Changing an antibody against 4-carboxymuconolactone decarboxylase

The target, 4-carboxymuconolactone decarboxylase from Pseudomonadota: MKSGNELTEYGRTIMEKLEPGLADAVSARLGELDADLPRLITDYAFGAVVGRPGIDLKTREMLTVASLITLGHAQPQLELHMRCAMNVGVTKEELLEIVIQMAIYAGVPACMNAITAYRAALAQSQARQ

The starting antibody Fv, with its heavy (H:) and light (L:) chains each numbered sequentially: VH: QVQLQQSGPGLVKPSQTLSLTCTVAGGSSKNAIDQLSWIRQPAGKGLEWIGRILDPSNIYYNPSLKSRVTISVDTSKNQFSLRLSSVTAEDTAVYYCARKQLIYDGKIYIKEVWGKGTTVTVSS VL: AIRMTQSPSSLSASVGDRVTITCQASQDVSSALNWYQQKPGKAPKLLIYVANRLETGVPSRFSGSGFGTDFTFTISSLQPEDIATYYCQQSRSYPLTFGQGTKLEIK

Here is the predicted structure of the unmutated complex.
């Protein structure tokens, strides 16, 4: 898929659906370092991949949460994507079920770290209400 | 193919609440993101954006109107609505609803349709 | 709020002329700049989005360019049906804001 102004607009819209203000926060942080870095997140990650309509955003965020639990060293991104999941319709009960399932496939220590992120994401979602 | 049908009263008394509804013909597509907006235009003047809704948790309002305005959606009726409280003569305008779709179909493209407008007069 | 200033406020031109309208944003809007056409008594119609992309069905005589704060809208060969008021609109930051409009008339 070719990069273009439409892809940036689409990627920013996907990011706003996942969390209000996310697109601007990414632009501000990464743009300070290099004017092109925000496009890797906005255009490529969200516009070209996450924004693909073959799987809905709810399902994509559930998969992303499972992947970040297994990865194990991206705790801030795990907290973010737990909030994003809830913003697009994943219930807190469904999110906990994902965490429990990963005790089998990522191991108990990863599950315990995921519980910590889960509690943080719930608190953060409540504070933003 | 998307059509917007606007409804609501054309005359409102000062201090009352203006209430308008926009019915969206054509359902949602998983290939598209909808952005639903209200815009107004006083006679002979420019356009003023009132607000936009992406979904019930993502609603944005013009700060100049935020204390008086509510935008809502009723998905069972394919309707989105505008309420503007405590109206004055300064709220007299043509009110438009608009649907912007960001469509992913091999490439990204944008489609935007406006309702025909509702002339609202605020008068005693 | 980002202020959008159009120039000129009104314009008269002959059929076949090249018409140029400019739009200046008070702060950076990147490529998030749209152009609308409004004929008398009608709702606005989107012509150009993200600075330079034509909406489906818009004639190729219409074009847009620019990035950041300075944008240009061009009609390469004016037609009689192009009589309208033209608005730019930024969609980078809330609240979304329109330019004051440019009224285009045929001589």
């Amino acid at each position: 898929m070719k990069s273009g102004n439409e892809l940036t607009e689409y990627g920013r819209t996907i990011m706003e659906k996942l969390e209000p203000g996310l697109a601007d926060a990414v632009s501000a942080r990464l743009g300070e370092l290099d004017a092109d870095l925000p496009r890797l997140i906005t255009d490529y990650a969200f516009g070209a991949v996450v924004g693909r309509p073959g799987i809905d955003l709810k399902t994509r965020e559930m998969l992303t949460v499972a992947s970040l639990i297994t990865l194990g060293h991206a705790q801030p991104q795990l907290e973010l994507h737990m909030r994003c999941a809830m913003n697009v319709g994943v219930t807190k009960e469904e999110l906990l079920e994902i965490v429990i399932q990963m005790a089998i496939y990522a191991g108990v220590p990863a599950c315990m770290n995921a519980i910590t992120a889960y509690r943080a994401a719930l608190a953060q979602s409540q504070a933003r209400q | 193919q998307v059509q917007l049908q606007q409804s609501g009263p054309g005359l409102v008394k000062p201090s009352q609440t203006l209430s308008l509804t926009c019915t969206v013909a054509g359902g949602s597509s998983k290939n598209a993101i909808d952005q639903l907006s209200w815009i107004r235009q006083p006679a002979g003047k420019g356009l003023e954006w009132i607000g936009r809704i992406l979904d019930p948790s993502n609603i944005y309002y013009n700060p100049s109107l935020k204390s008086r305005v509510t935008i809502s959606v009723d998905t069972s009726k394919n309707q989105f609505s505008l309420r503007l409280s405590s109206v004055t003569a300064e709220d007299t305008a043509v009110y438009y609803c608009a649907r912007k779709q960001l469509i992913y179909d091999g490439k990204i493209y944008i489609k935007e349709v406006w309702g025909k407008g509702t002339t609202v007069t605020v008068s005693s | 709020a980002i202020r959008m200033t159009q120039s000129p406020s009104s314009l008269s031109a002959s059929v076949g002329d090249r018409v140029t309208i400019t739009c200046q944003a008070s702060q950076d809007v990147s490529s998030a700049l749209n152009w609308y056409q409004q004929k008398p008594g009608k709702a606005p119609k989107l012509l150009i989005y993200v600075a330079n992309r034509l909406e489906t069905g818009v004639p190729s005589r219409f074009s847009g360019s620019g990035f950041g704060t300075d944008f240009t809208f061009t009609i390469s060969s004016l037609q009689p049906e192009d009589i309208a008021t033209y608005y730019c609109q930024q969609s980078r930051s809330y609240p979304l804001t329109f330019g004051q409009g440019t009224k285009l008339e045929i001589k």

All structures and binding outcomes here were computed predictions, not laboratory measurements.

The first mutant put alanine in place of H:Ile33 and phenylalanine in place of H:Tyr104. The isoleucine had rested against the target's Tyr10, Thr13, Ile14 and Lys17, and the tyrosine against Tyr10, Gly51, Arg52 and Pro53. Predicted binding was greatly reduced. No reliable pose emerged, and lost hydrophobic bulk or the missing hydroxyl could have been responsible.

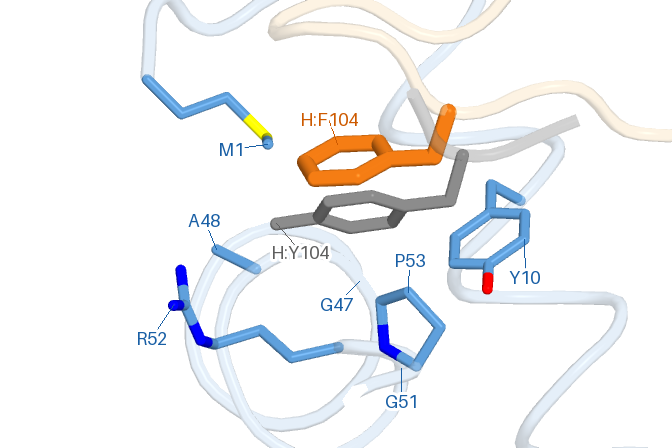
Phenylalanine (orange) in place of H:Tyr104 (gray), overlaid on the earlier pose near the target's Tyr10, Arg52 and Pro53 (blue). These views use one predicted model apiece and draw its polar contacts as dashes; the description keeps to bonds found in a majority of the models.

Methionine was tried in place of L:Ser31, which lay against the target's Asn5. The modelled interaction became far weaker. The model could not place the antibody with confidence; perhaps the long side chain lacked room.

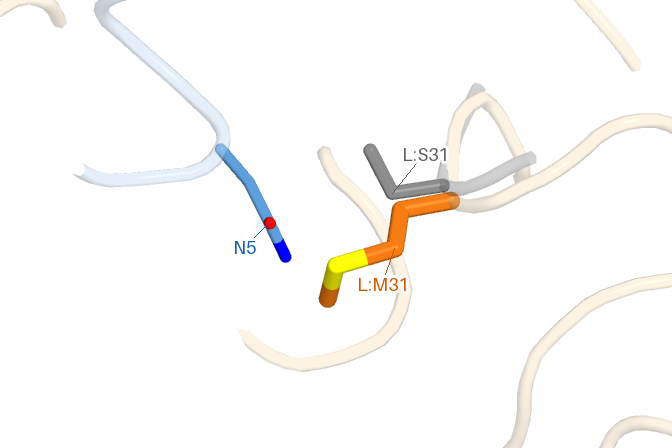
Methionine in place of L:Ser31, overlaid on the earlier pose beside target Asn5.

Next came aspartate in place of L:Ser30, which had no stable contact, and leucine in place of L:Ala32, which grazed the target's Glu9. Predicted binding improved, and this became the working design. The aspartate formed a salt bridge with target Arg39, while the leucine nestled against Glu9 and Arg12. Hydrogen bonds also appeared from H:Gln35 to Thr13, H:Asn58 to the Glu16 backbone, and the L:Arg92 backbone to Arg12. Charge pairing and a better-filled gap may both have helped.

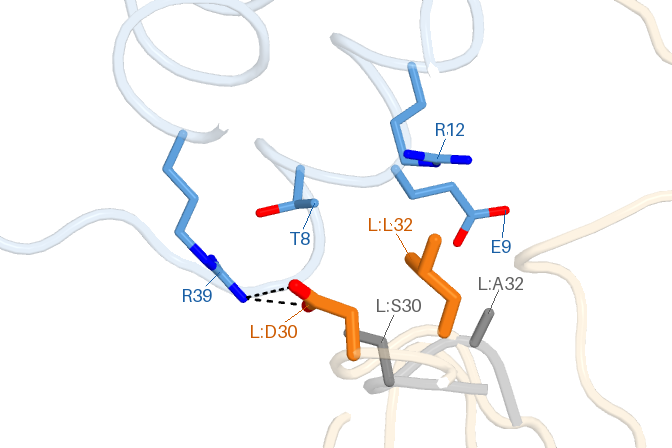
Aspartate in place of L:Ser30 and leucine in place of L:Ala32, with target Glu9, Arg12 and Arg39.

Lysine went in place of L:Arg53, which leaned on the target's Glu6 and formed a salt bridge with it. Predicted binding was essentially unchanged, so arginine stayed. Lysine preserved the bridge, suggesting that either positive side chain would serve.

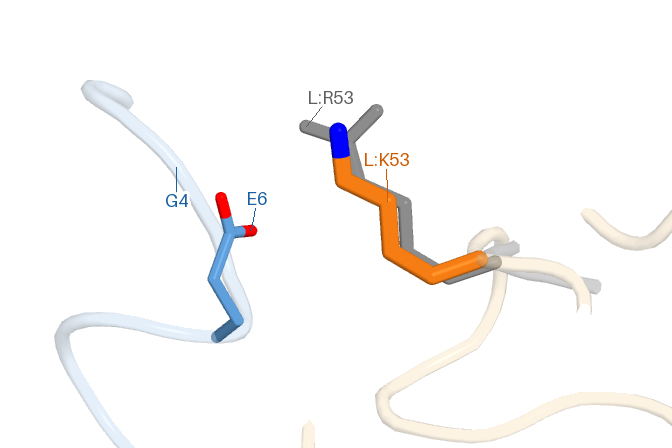
Lysine in place of L:Arg53, with target Gly4 and Glu6.

Another mutant had arginine in place of H:Lys100, a salt-bridge partner of the target's Glu9. The modelled interaction got stronger, and the change joined the working design. Arginine made the same bridge, so the contacts alone did not explain the gain. Its broad guanidinium group may have met the carboxylate at a better angle.

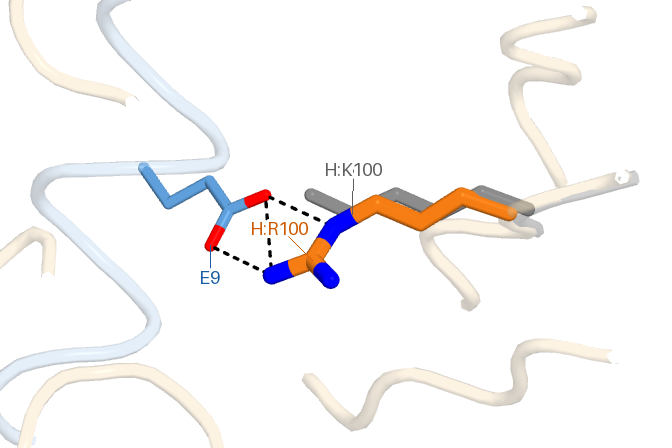
Arginine in place of H:Lys100, with target Glu9.

Proline was put in place of H:Leu102, which sat against the target's Glu9, Tyr10 and Thr13 in the third heavy-chain loop. Predicted binding fell sharply. The antibody adopted a different pose, with proline against Thr8, Glu9 and Arg12. Proline restricts the backbone, and it may have reshaped the loop while removing leucine's hydrophobic cover.

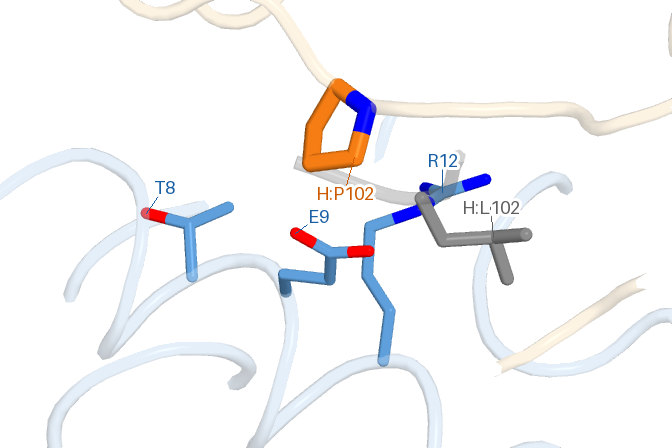
Proline in place of H:Leu102, with the earlier binder overlaid on the new pose, near target Thr8, Glu9 and Arg12.

Asparagine in place of H:Arg100 revisited the salt bridge to target Glu9. This weakened the modelled interaction. Asparagine made no lasting contact, the H:Gln35 bond to Thr13 disappeared, and H:Ile110 lost touch with Glu9. A short, neutral side chain apparently could not substitute for a long, positive one.

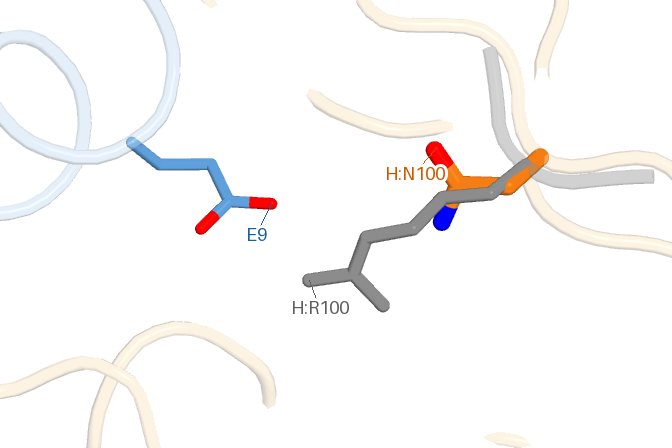
Asparagine in place of H:Arg100, with target Glu9.

A double mutant carried lysine in place of H:Tyr60 and leucine in place of H:Tyr104. The former tyrosine had hydrogen-bonded to the target's Glu16 and touched Pro20; the latter had covered Tyr10 and Gly51 through Pro53. Predicted binding was reduced. Lysine only skimmed Glu16, Pro20 and Gly21, and leucine met just Lys2 and Pro53. L:Ser31 gained a hydrogen bond to Arg39, but L:Arg92 no longer lay snugly against Arg12. Losing either broad ring could have accounted for the decline.

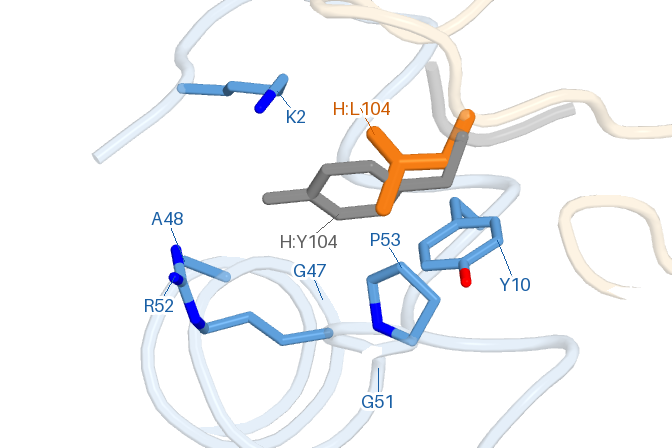
Leucine in place of H:Tyr104, with target residues including Lys2, Tyr10 and Pro53.

Phenylalanine was tested in place of H:Leu54, which brushed the target's Thr13, Glu16 and Lys17. The modelled interaction held about level, and leucine was retained. The ring pressed more fully against the same residues, but extra hydrophobic contact on this polar patch seemed to be worth little.

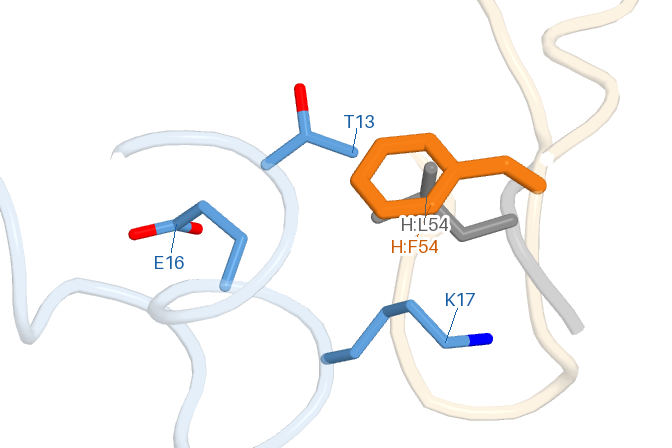
Phenylalanine in place of H:Leu54, with target Thr13, Glu16 and Lys17.

Phenylalanine also went in place of L:Leu32, which lay against the target's Glu9 and Arg12. Here predicted binding was reduced. The ring kept those neighbors and reached Thr8, but L:Asn52 lost its hydrogen bond to Asn5. The added bulk may have nudged the light chain out of position.

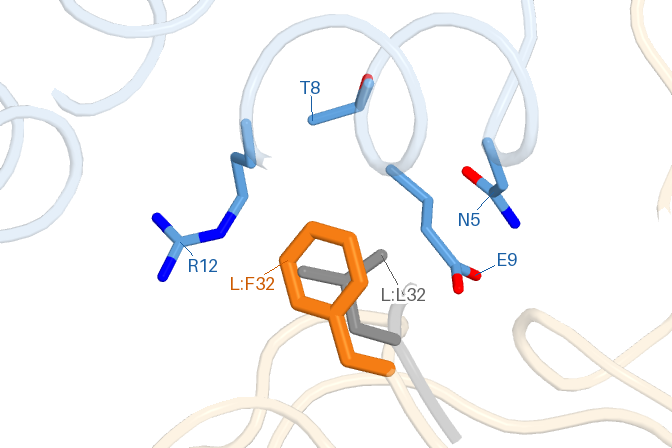
Phenylalanine in place of L:Leu32, with target Asn5, Thr8, Glu9 and Arg12.

The next change was threonine in place of L:Ser31, beside the target's Asn5. It made no clear difference to predicted binding, and serine remained. Threonine kept the Asn5 contact. Set against the methionine result, this suggested a site suited to small hydroxyl-bearing residues.

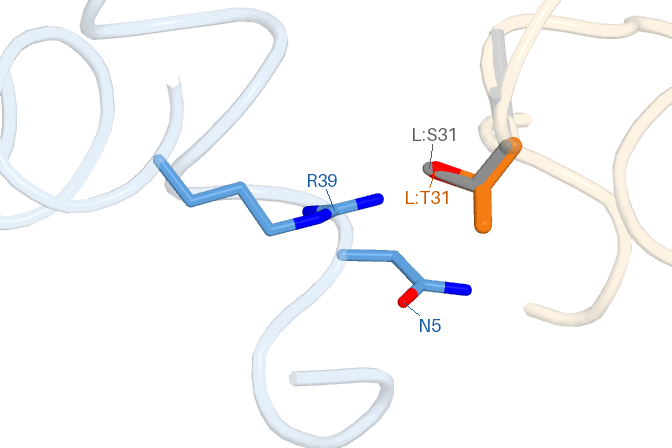
Threonine in place of L:Ser31, with target Asn5 and Arg39.

One mutant combined methionine in place of H:Ile33, on the target's Tyr10, Thr13, Ile14 and Lys17, with asparagine in place of L:Ser93, which scarcely reached Asp24. Predicted binding stayed about the same, and neither change was kept. Methionine covered the same patch and asparagine remained marginal, so a similarly sized hydrophobic residue seemed acceptable at H:33.

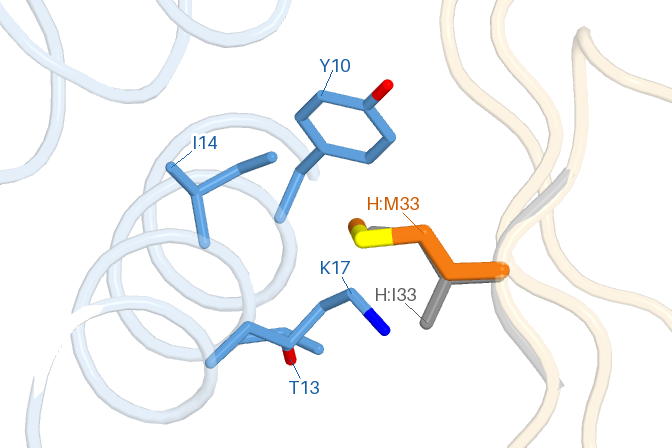
Methionine in place of H:Ile33, with target Tyr10, Thr13, Ile14 and Lys17.

Tyrosine was introduced in place of L:Arg92. That arginine had formed a salt bridge with the target's Asp24 and a backbone hydrogen bond to Arg12, while lying against Arg12's like charge. The modelled interaction strengthened, making this the working design. Tyrosine kept the backbone bond and side-chain contact with Arg12, and hydrogen-bonded to Ser27. L:Ser31 gained bonds to Asn5 and Arg39, and L:Tyr49 met Glu6, though L:Val50 lost Glu9 and L:Asn52 lost Asn5. Relief from repulsion, together with the new contacts, probably outweighed the lost bridge.

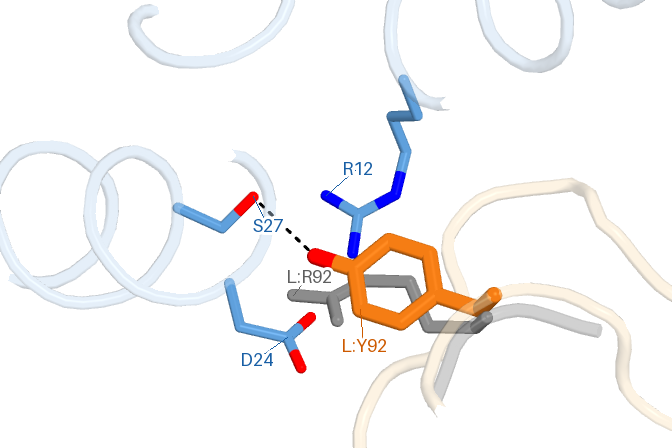
Tyrosine in place of L:Arg92, with target Arg12, Asp24 and Ser27.

Proline in place of H:Tyr60 was paired with serine in place of H:Arg100. The tyrosine had hydrogen-bonded to the side chain and backbone of target Glu16 and rested on Pro20, and the arginine had bridged to Glu9. Predicted binding was much reduced. Neither newcomer held on to the target, and H:Gln35 parted from Thr13, as did H:Ile108 from Ser3. Both changes removed likely anchors, so their shares of the loss could not be separated.

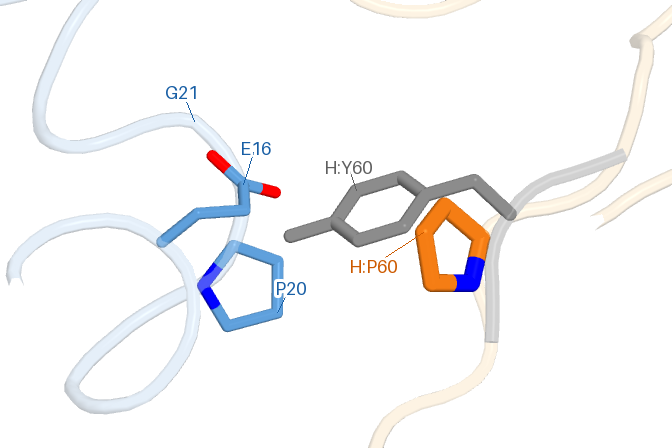
Proline in place of H:Tyr60, with target Glu16, Pro20 and Gly21.

Aspartate was tried in place of L:Tyr92, the partner of the target's Arg12 and Ser27. The modelled interaction got far weaker. At that position only the backbone bond to Arg12 survived. H:Tyr60 also loosened from Glu16 and Pro20, and H:Ile108 lost its backbone bond to Ser3. Although opposite in charge to Arg12, aspartate was probably too short to cover it and may have been repelled by Asp24.

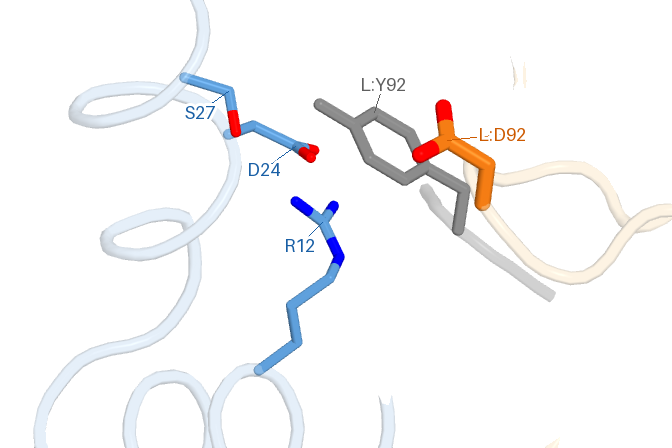
Aspartate in place of L:Tyr92, with target Arg12, Asp24 and Ser27.

The best design overall carried L:Asp30, L:Leu32, L:Tyr92 and H:Arg100. Its interface was modelled with confidence, and its predicted binding was greatly improved over the start.

Its sequence: VH: QVQLQQSGPGLVKPSQTLSLTCTVAGGSSKNAIDQLSWIRQPAGKGLEWIGRILDPSNIYYNPSLKSRVTISVDTSKNQFSLRLSSVTAEDTAVYYCARRQLIYDGKIYIKEVWGKGTTVTVSS VL: AIRMTQSPSSLSASVGDRVTITCQASQDVDSLLNWYQQKPGKAPKLLIYVANRLETGVPSRFSGSGFGTDFTFTISSLQPEDIATYYCQQSYSYPLTFGQGTKLEIK

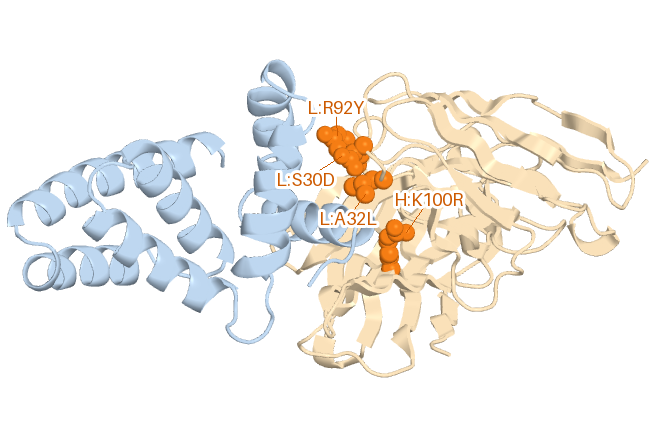
The final complex, with the target pale blue, the binder pale orange and the changed side chains as orange spheres.

The predictions favored a binder that covered the target's helix from Asn5 to Lys17 and paired with its charges. That meant arginine at H:100 for Glu9, arginine or lysine at L:53 for Glu6, and the untested H:Asp55 for Lys17. Around Tyr10, they favored hydrophobic bulk at H:33 and leucine at H:102, alongside the untested H:Ile108. Near Arg12, they preferred tyrosine at L:92 and a medium-sized leucine at L:32, the latter adopted together with L:Asp30 facing Arg39. Serine or threonine suited L:31. The tyrosines at H:60 and H:104 looked worth keeping, although they were only changed in double mutants.

The predictions argued against proline at H:102, short neutral residues at H:100, methionine at L:31, phenylalanine at L:32 and aspartate at L:92.